The starting design was a nanobody modelled against a eukaryotic non-specific serine/threonine protein kinase, possibly a single domain of it. It lay across target strands and loops, using all three CDRs and part of its framework.

Target sequence: MGYGTLDNGDWLMVGMSIFSKDRSVELRMQDDGKLAIYYNNRCAWQSTDQQISNAKGAIMQGDGNFCIYDKNGKATWHTNTAAPKGDNKTFVAVQDDGNLVLYRDGGATPIWSSKSNK

Starting nanobody: AVQLQASGGGFVQPGGSLRLSCAASGFTFSLYLMGWFRQAPGKEREFVSTILPIGGRTYYADSVKGRFTISRDNSKNTVYLQMNSLRAEDTATYYCAARDIGGSSAYSRLYWGQGTQVTVSS

The predicted pose of the binder on its target:
């Protein structure tokens, strides 16, 4: 795993985090089932208002959708970027500007953003 | 300022090989996504290959997978495209590109260098 990215096929499991390049921005997969972005000692974005028990993690899927699943295999949140919007060359990046961005075409085209800029 | 200088293009017969190079300056090379794009006359510029920073994951357009290999040498601030088994449809101007995917803006455009011409003809 490179710094600050989840590549096609990668999981971020409950309890784990990835950080932006300068480590000022954290993407945290929380045990309450939410994916959250933290910087400047605050939660700048979260995937849902709802809490989900039994969360498993988030995955950057091979079809280009970025999804949170529970342990029963139910998708509880997603970016809605499955093909044809996404592709099998997608990844998400946690950026120093506070954004989480999903790129397709190996990084050439941004197709989704958390819009959590500092 | 970001500067990208592509070189290594030329004339080659079908089935031949070329290696493109792109020298970069004006940014911390090892932290940038680097890539190659191409544009044939009358066509839109299209994605060929990218390589993520710090020896990262590589991606290829389906039309070149298995024939082209992207690599980077961070000590020389250089990205390469090894092109094997070239076909007439690979004829295009090839452009080197860079993006700070970990940096200051998700919405930054790709930075582009000058292109180098690749012509595949019998």
């Amino acid at each position: 795993m490179g710094y600050g990215t989840l590549d096609n096929g990668d999981w971020l499991m409950v309890g784990m985090s990835i950080f932006s390049k300068d480590r000022s921005v954290e993407l945290r997969m929380q045990d309450d089932g939410k994916l959250a972005i933290y910087y400047n000692n605050r939660c700048a974005w979260q995937s849902t208002d709802q809490q989900i028990s039994n969360a498993k993690g988030a995955i950057m899927q091979g079809d280009g959708n970025f999804c949170i699943y529970d342990k029963n295999g139910k998708a509880t949140w997603h970016t809605n970027t499955a093909a044809p919007k996404g592709d099998n060359k997608t990844f998400v990046a946690v950026q120093d500007d506070g954004n989480l961005v999903l790129y397709r075409d190996g990084g050439a085209t941004p197709i989704w953003s958390s819009k959590s800029n500092k | 300022a970001v500067q990208l200088q592509a070189s290594g293009g030329g004339f080659v017969q079908p089935g031949g090989s070329l290696r493109l190079s792109c020298a970069a300056s004006g940014f911390t090379f090892s932290l940038y996504l680097m890539g190659w794009f191409r544009q044939a006359p009358g066509k839109e510029r299209e994605f060929v290959s990218t390589i993520l920073p710090i020896g990262g994951r590589t991606y290829y357009a389906d039309s070149v997978k298995g024939r082209f290999t992207i690599s980077r040498d961070n000590s020389k601030n250089t990205v390469y495209l090894q092109m094997n088994s070239l076909r007439a449809e690979d004829t295009a101007t090839y452009y080197c590109a860079a993006r700070d995917i970990g940096g200051s803006s998700a919405y930054s455009r790709l930075y582009w260098g000058q292109g180098t011409q690749v012509t595949v003809s019998s």

Residues are numbered sequentially along each chain, without an antibody numbering scheme. In CDR2, Tyr59 rested against target Lys89, Phe91 and Gly106, and Thr50 hydrogen-bonded to that glycine's backbone. In CDR3, Arg99 bonded to the backbone of target Gly107 and Ala108, while Gly102 and Gly103 paired with the target's main chain around Asp96. Binder Asp62 and Asp100 formed salt bridges with target Lys89 and Lys21, respectively. All structures and outcomes here were predicted by a model, and none was tested experimentally.

With Y59P+G103V, predicted affinity fell far below that of the start, which remained the current lead. The mutations replaced a well-packed aromatic ring and a glycine bonded to the backbone of target Asp96 and Asp97. The model could not place this nanobody reliably, and either change may have been responsible.

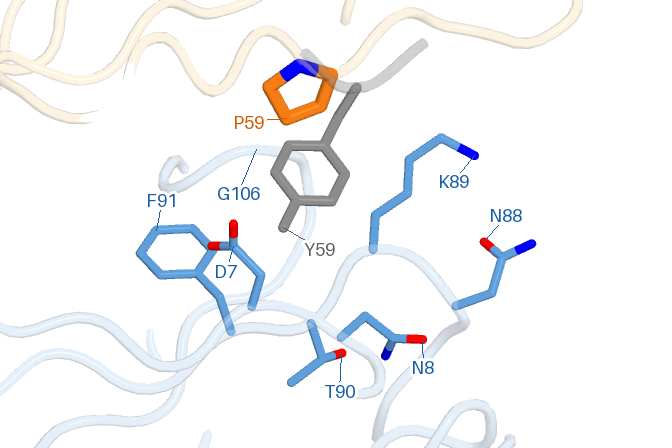
Y59P is shown near target Lys89, Phe91 and Gly106, with the old side chain gray, the new one orange and target residues blue. Each close-up shows one of several predicted models, with close polar atoms joined by dashes; a bond that most other predictions lack is treated as absent in the text.

G102W+A106R left predicted affinity about the same. The tryptophan kept the backbone bond to target Asp96 and added packing against Gly4, Thr5 and Lys21. However, the arginine lost alanine's contacts with target Asp97 and Val101, and binder Asp100 lost its salt bridge. Gains and losses may have cancelled, and neither mutation was kept.

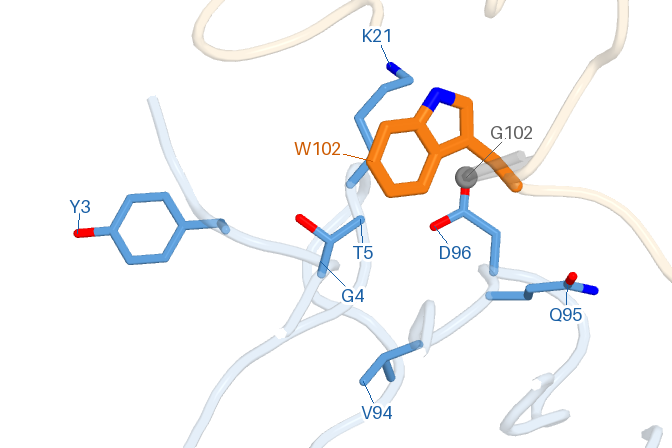
G102W is shown with target Gly4, Thr5, Lys21 and Asp96.

The design carrying I54V+A106H was, by the model, about as likely to bind as the start and was set aside. Valine met target Tyr3 as isoleucine had. Histidine only grazed target Gln95 and Asp97, giving up alanine's contacts, while binder Phe47 and Ile101 gained packing elsewhere.

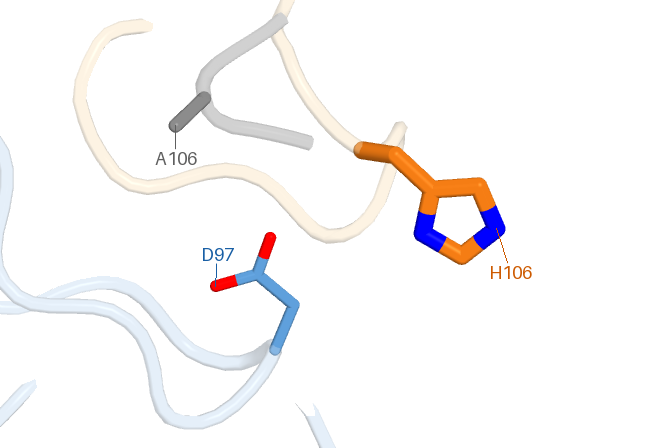
A106H appears beside target Asp97, with the old binder laid onto the new pose.

I54G+R57T was expected to give a stronger binder and became the current lead. Arginine had lain against target Asp7 and bonded to the backbone of Asn8; the shorter threonine hydrogen-bonded to Asp7 itself. Binder Tyr59 took over the bond to target Asn8, while the new glycine gave up most contact with target Tyr3. The rearranged hydrogen bonds plausibly helped, though the two mutations were not tested separately.

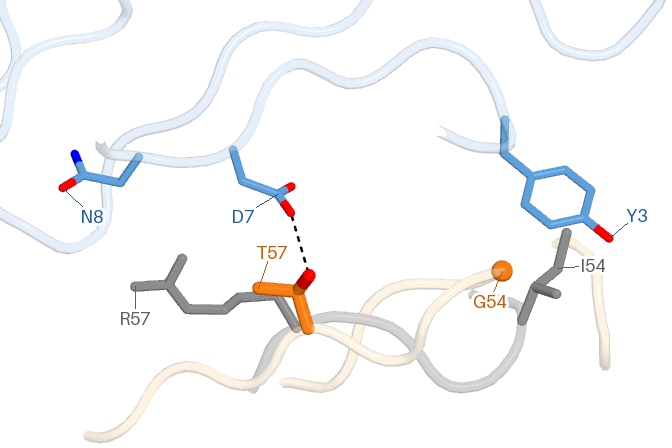
R57T and I54G are shown with target Tyr3, Asp7 and Asn8.

Adding L31E+G55S raised predicted affinity, and both mutations were carried forward. Leucine had touched target Tyr3 and Lys21. Glutamate still lay along the lysine and also formed a salt bridge with it, while the new serine merely brushed target Asp7. Charge pairing seemed the likelier source of the gain, without excluding a role for the serine.

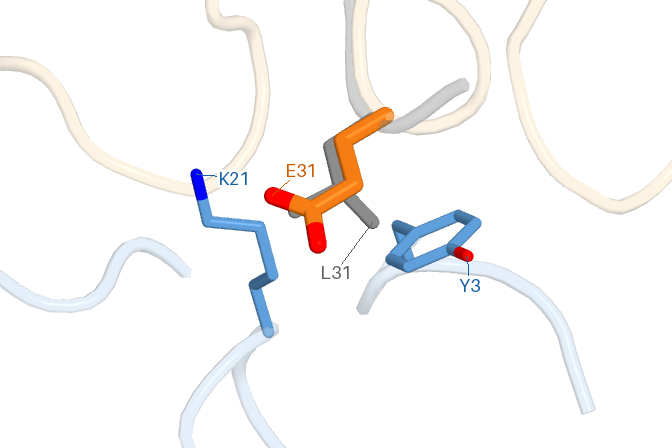
L31E is shown with target Tyr3 and Lys21.

R99G+S104Q was expected to be a weaker binder than this lead. Glycine removed the arginine side chain and its hydrogen bonds to target Gly107 and Ala108, a loss that new contacts elsewhere in CDR3 apparently did not repay. Glutamine, like the serine before it, made only glancing contact with target Asp97.

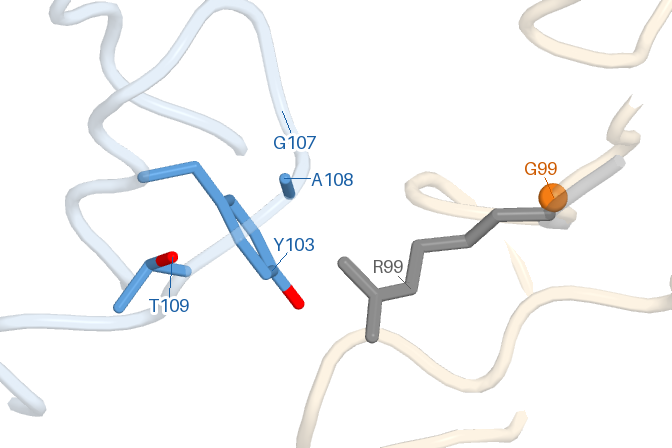
R99G is shown near target Tyr103, Gly107 and Ala108.

Predicted affinity for P53W+S104H also fell. Proline had only skimmed target Tyr3, whereas tryptophan bonded to its backbone and pressed against Tyr3, Thr5 and Lys21. The histidine stayed peripheral, and binder Ser105 lost a backbone bond to target Asp97. The contacts, mostly gains, did not readily explain the decline.

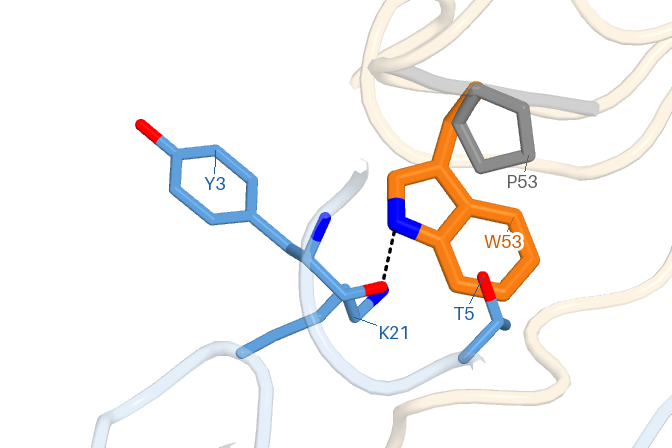
P53W is shown with target Tyr3, Thr5 and Lys21.

L33D+P53R made the nanobody far less likely to bind, by the model, and no dependable placement emerged. Leucine had sat loosely beside target Phe91, Gly106 and Gly107, and proline beside target Tyr3. Putting charges into these largely nonpolar surroundings may have cost hydration without offering a partner in return.

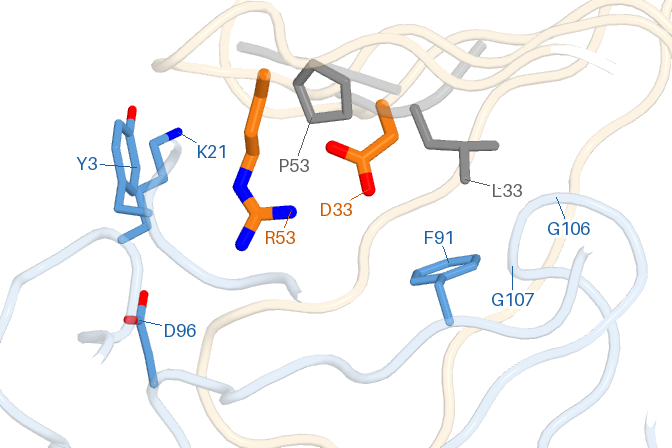
P53R and L33D are shown near target Tyr3, Lys21, Phe91 and Gly107.

S104E+A106N made no appreciable difference to predicted affinity, so the current lead stood. Glutamate remained at the fringe of target Asp97, as serine had. Binder position 106 had no lasting contact in either design, which probably explained its tolerance.

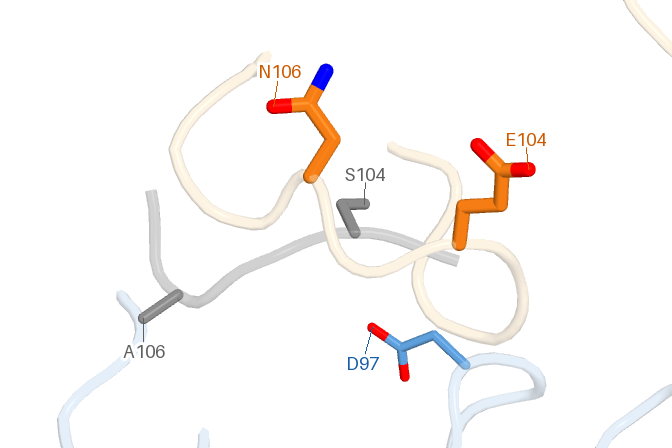
A106N and S104E appear near target Asp97, with the old binder laid onto the new pose.

For G103D+S105R, predicted affinity dropped steeply. Neither new residue held a target contact: the glycine's light touch on target Lys21, Asp96 and Asp97 disappeared, as did the serine's backbone bond to Asp97. An aspartate near two target aspartates may have been repelled, or the loop may have needed glycine's flexibility, though the arginine could also have contributed.

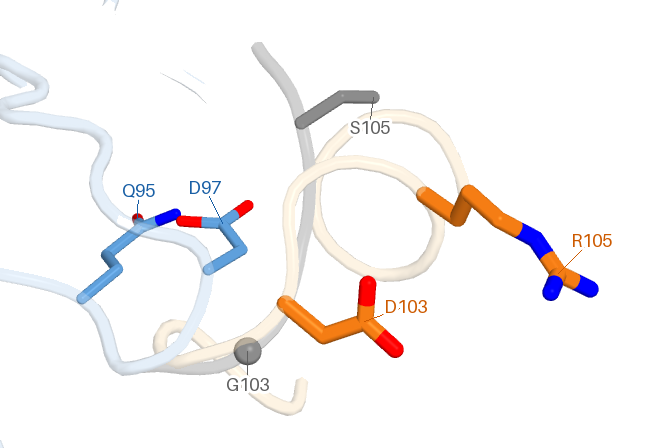
S105R and G103D appear near target Gln95 and Asp97, with the old binder laid onto the new pose.

S30I+Y59V was expected to be a much weaker binder. Isoleucine just reached target Tyr3 from a previously unengaged position. Valine still touched target Lys89 and Gly106 but lost tyrosine's contacts with Phe91 and Asn8. Binder Phe47 also lost packing and Thr57 its hydrogen bond, suggesting that the tyrosine supported its neighbours.

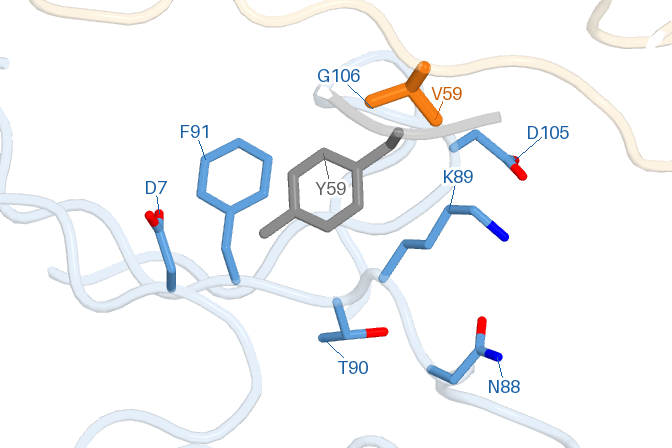
Y59V is shown with target Asp7, Lys89, Phe91 and Gly106.

E31R+Y59M likewise lowered predicted affinity sharply. Arginine still lay against target Lys21, but replaced the salt bridge with a pair of like charges. Methionine preserved packing with target Lys89, Phe91 and Gly106 but, lacking tyrosine's hydroxyl, made no bond to Asn8. Packing alone appeared insufficient at one or both positions.

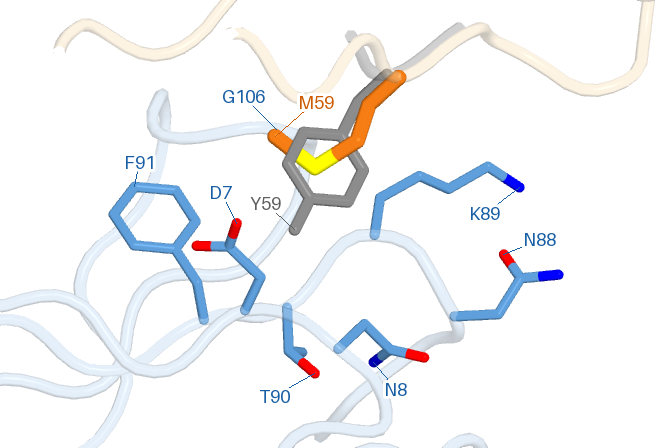
Y59M is shown with target Asn8, Lys89, Phe91 and Gly106.

The L33N+G102Y design was much less likely to bind, according to the model. Asparagine turned leucine's loose contacts into a hydrogen bond to target Gly106. Tyrosine kept the backbone bond to target Asp96 and leaned on Tyr3 and Lys21, while binder Asp100 lost its salt bridge. The earlier design containing G102W had lost that bridge with no net penalty, so suspicion fell tentatively on the polar residue at binder position 33.

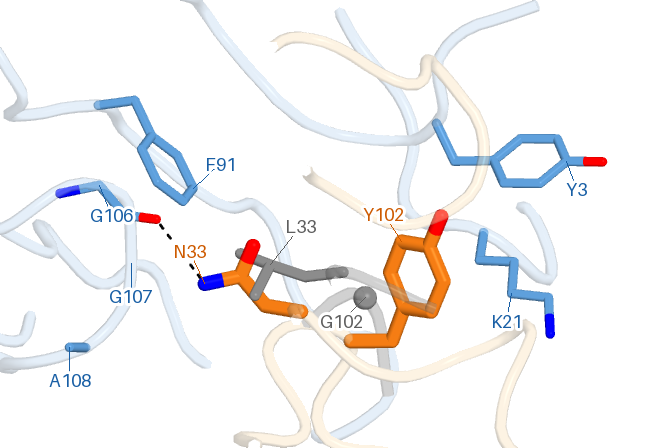
G102Y and L33N are shown with target Tyr3, Lys21, Phe91 and Gly106.

With S30M+S105P, predicted affinity rose, and this design became the current lead. Methionine grazed target Tyr3, where serine had made no stable contact. Proline gave up the backbone bond to target Asp97, only brushing it and Gln95, while binder Tyr107 settled against target Pro110. Proline may have held CDR3 in a favorable shape, but the contacts alone did not establish a cause.

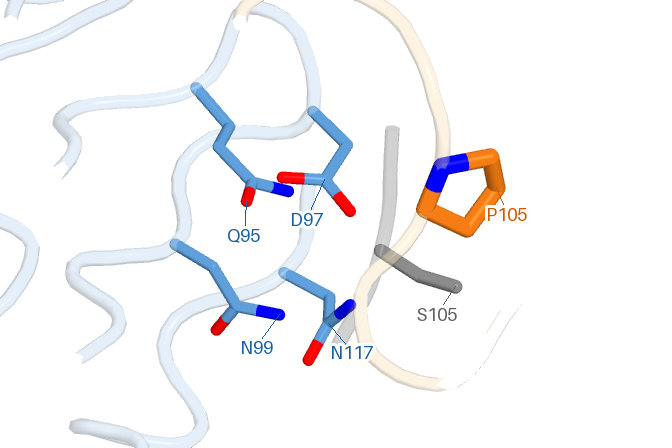
S105P is shown near target Gln95, Asp97 and Asn99.

S55T+Y107D was expected to bind about as well as that lead and was not retained. Threonine skimmed target Asp7 just as serine had. Aspartate lost the tyrosine's packing against target Pro110, suggesting that this contact mattered little.

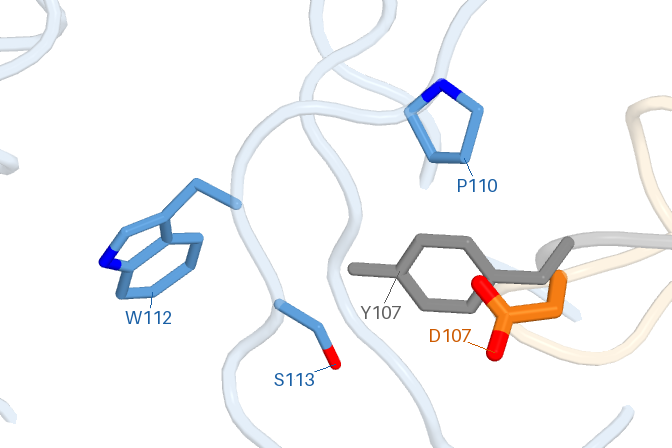
Y107D is shown with target Pro110, Trp112 and Ser113.

T50E+G103S caused a large fall in predicted affinity, leaving the nanobody's position uncertain. Threonine had fitted against target Gly106 and bonded to its backbone, where a longer, charged glutamate may not have had room. Losing binder Gly103, beside target Lys21 and Asp96, could also have mattered, since every design that replaced it fared much worse.

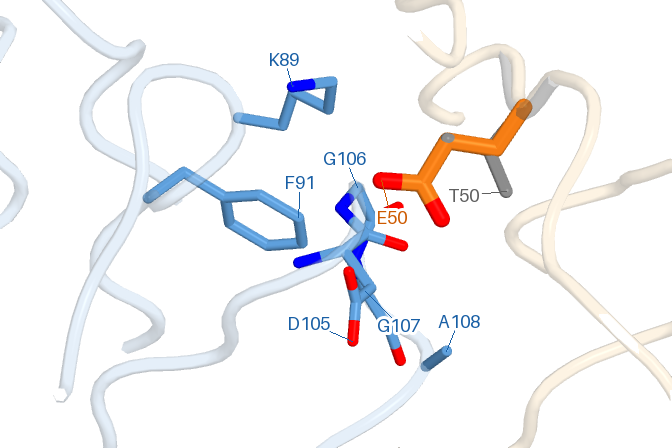
T50E appears near target Phe91, Asp105 and Gly106, with the variant laid onto the earlier design's pose.

The best design overall combined I54G+R57T, L31E+G55S and S30M+S105P. It had a confidently modelled interface and was expected to be a much stronger binder than the start.

Final nanobody: AVQLQASGGGFVQPGGSLRLSCAASGFTFMEYLMGWFRQAPGKEREFVSTILPGSGTTYYADSVKGRFTISRDNSKNTVYLQMNSLRAEDTATYYCAARDIGGSPAYSRLYWGQGTQVTVSS

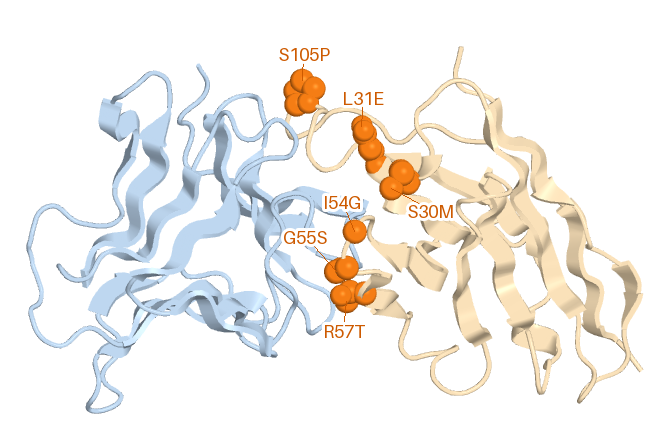
The whole final complex is shown with the target pale blue, the binder pale orange and the side chains that differ from the start as orange spheres.

Against this target, the predictions favored a binder that packed around target Phe91 and hydrogen-bonded to nearby exposed backbone. On the binder, Leu33, Leu52 and Ile101 supplied nonpolar surface, Thr50 and Arg99 supplied hydrogen bonds, and Tyr59 did both, with framework Phe37 and Phe47 extending the packing. Acidic side chains suited the target's lysines: binder Glu31 and Asp100 for Lys21, and Asp62 for Lys89. The predictions also favored threonine at binder position 57, facing target Asp7, together with glycine at 54, and proline at 105 together with methionine at 30. Binder positions 106 and 107 appeared tolerant. Because mutations came in pairs, individual blame remained uncertain, but the predictions favored keeping binder Tyr59, Arg99 and Gly103, and avoiding polar residues at 33, bulky ones at 53, a positive charge at 31 and glutamate at 50.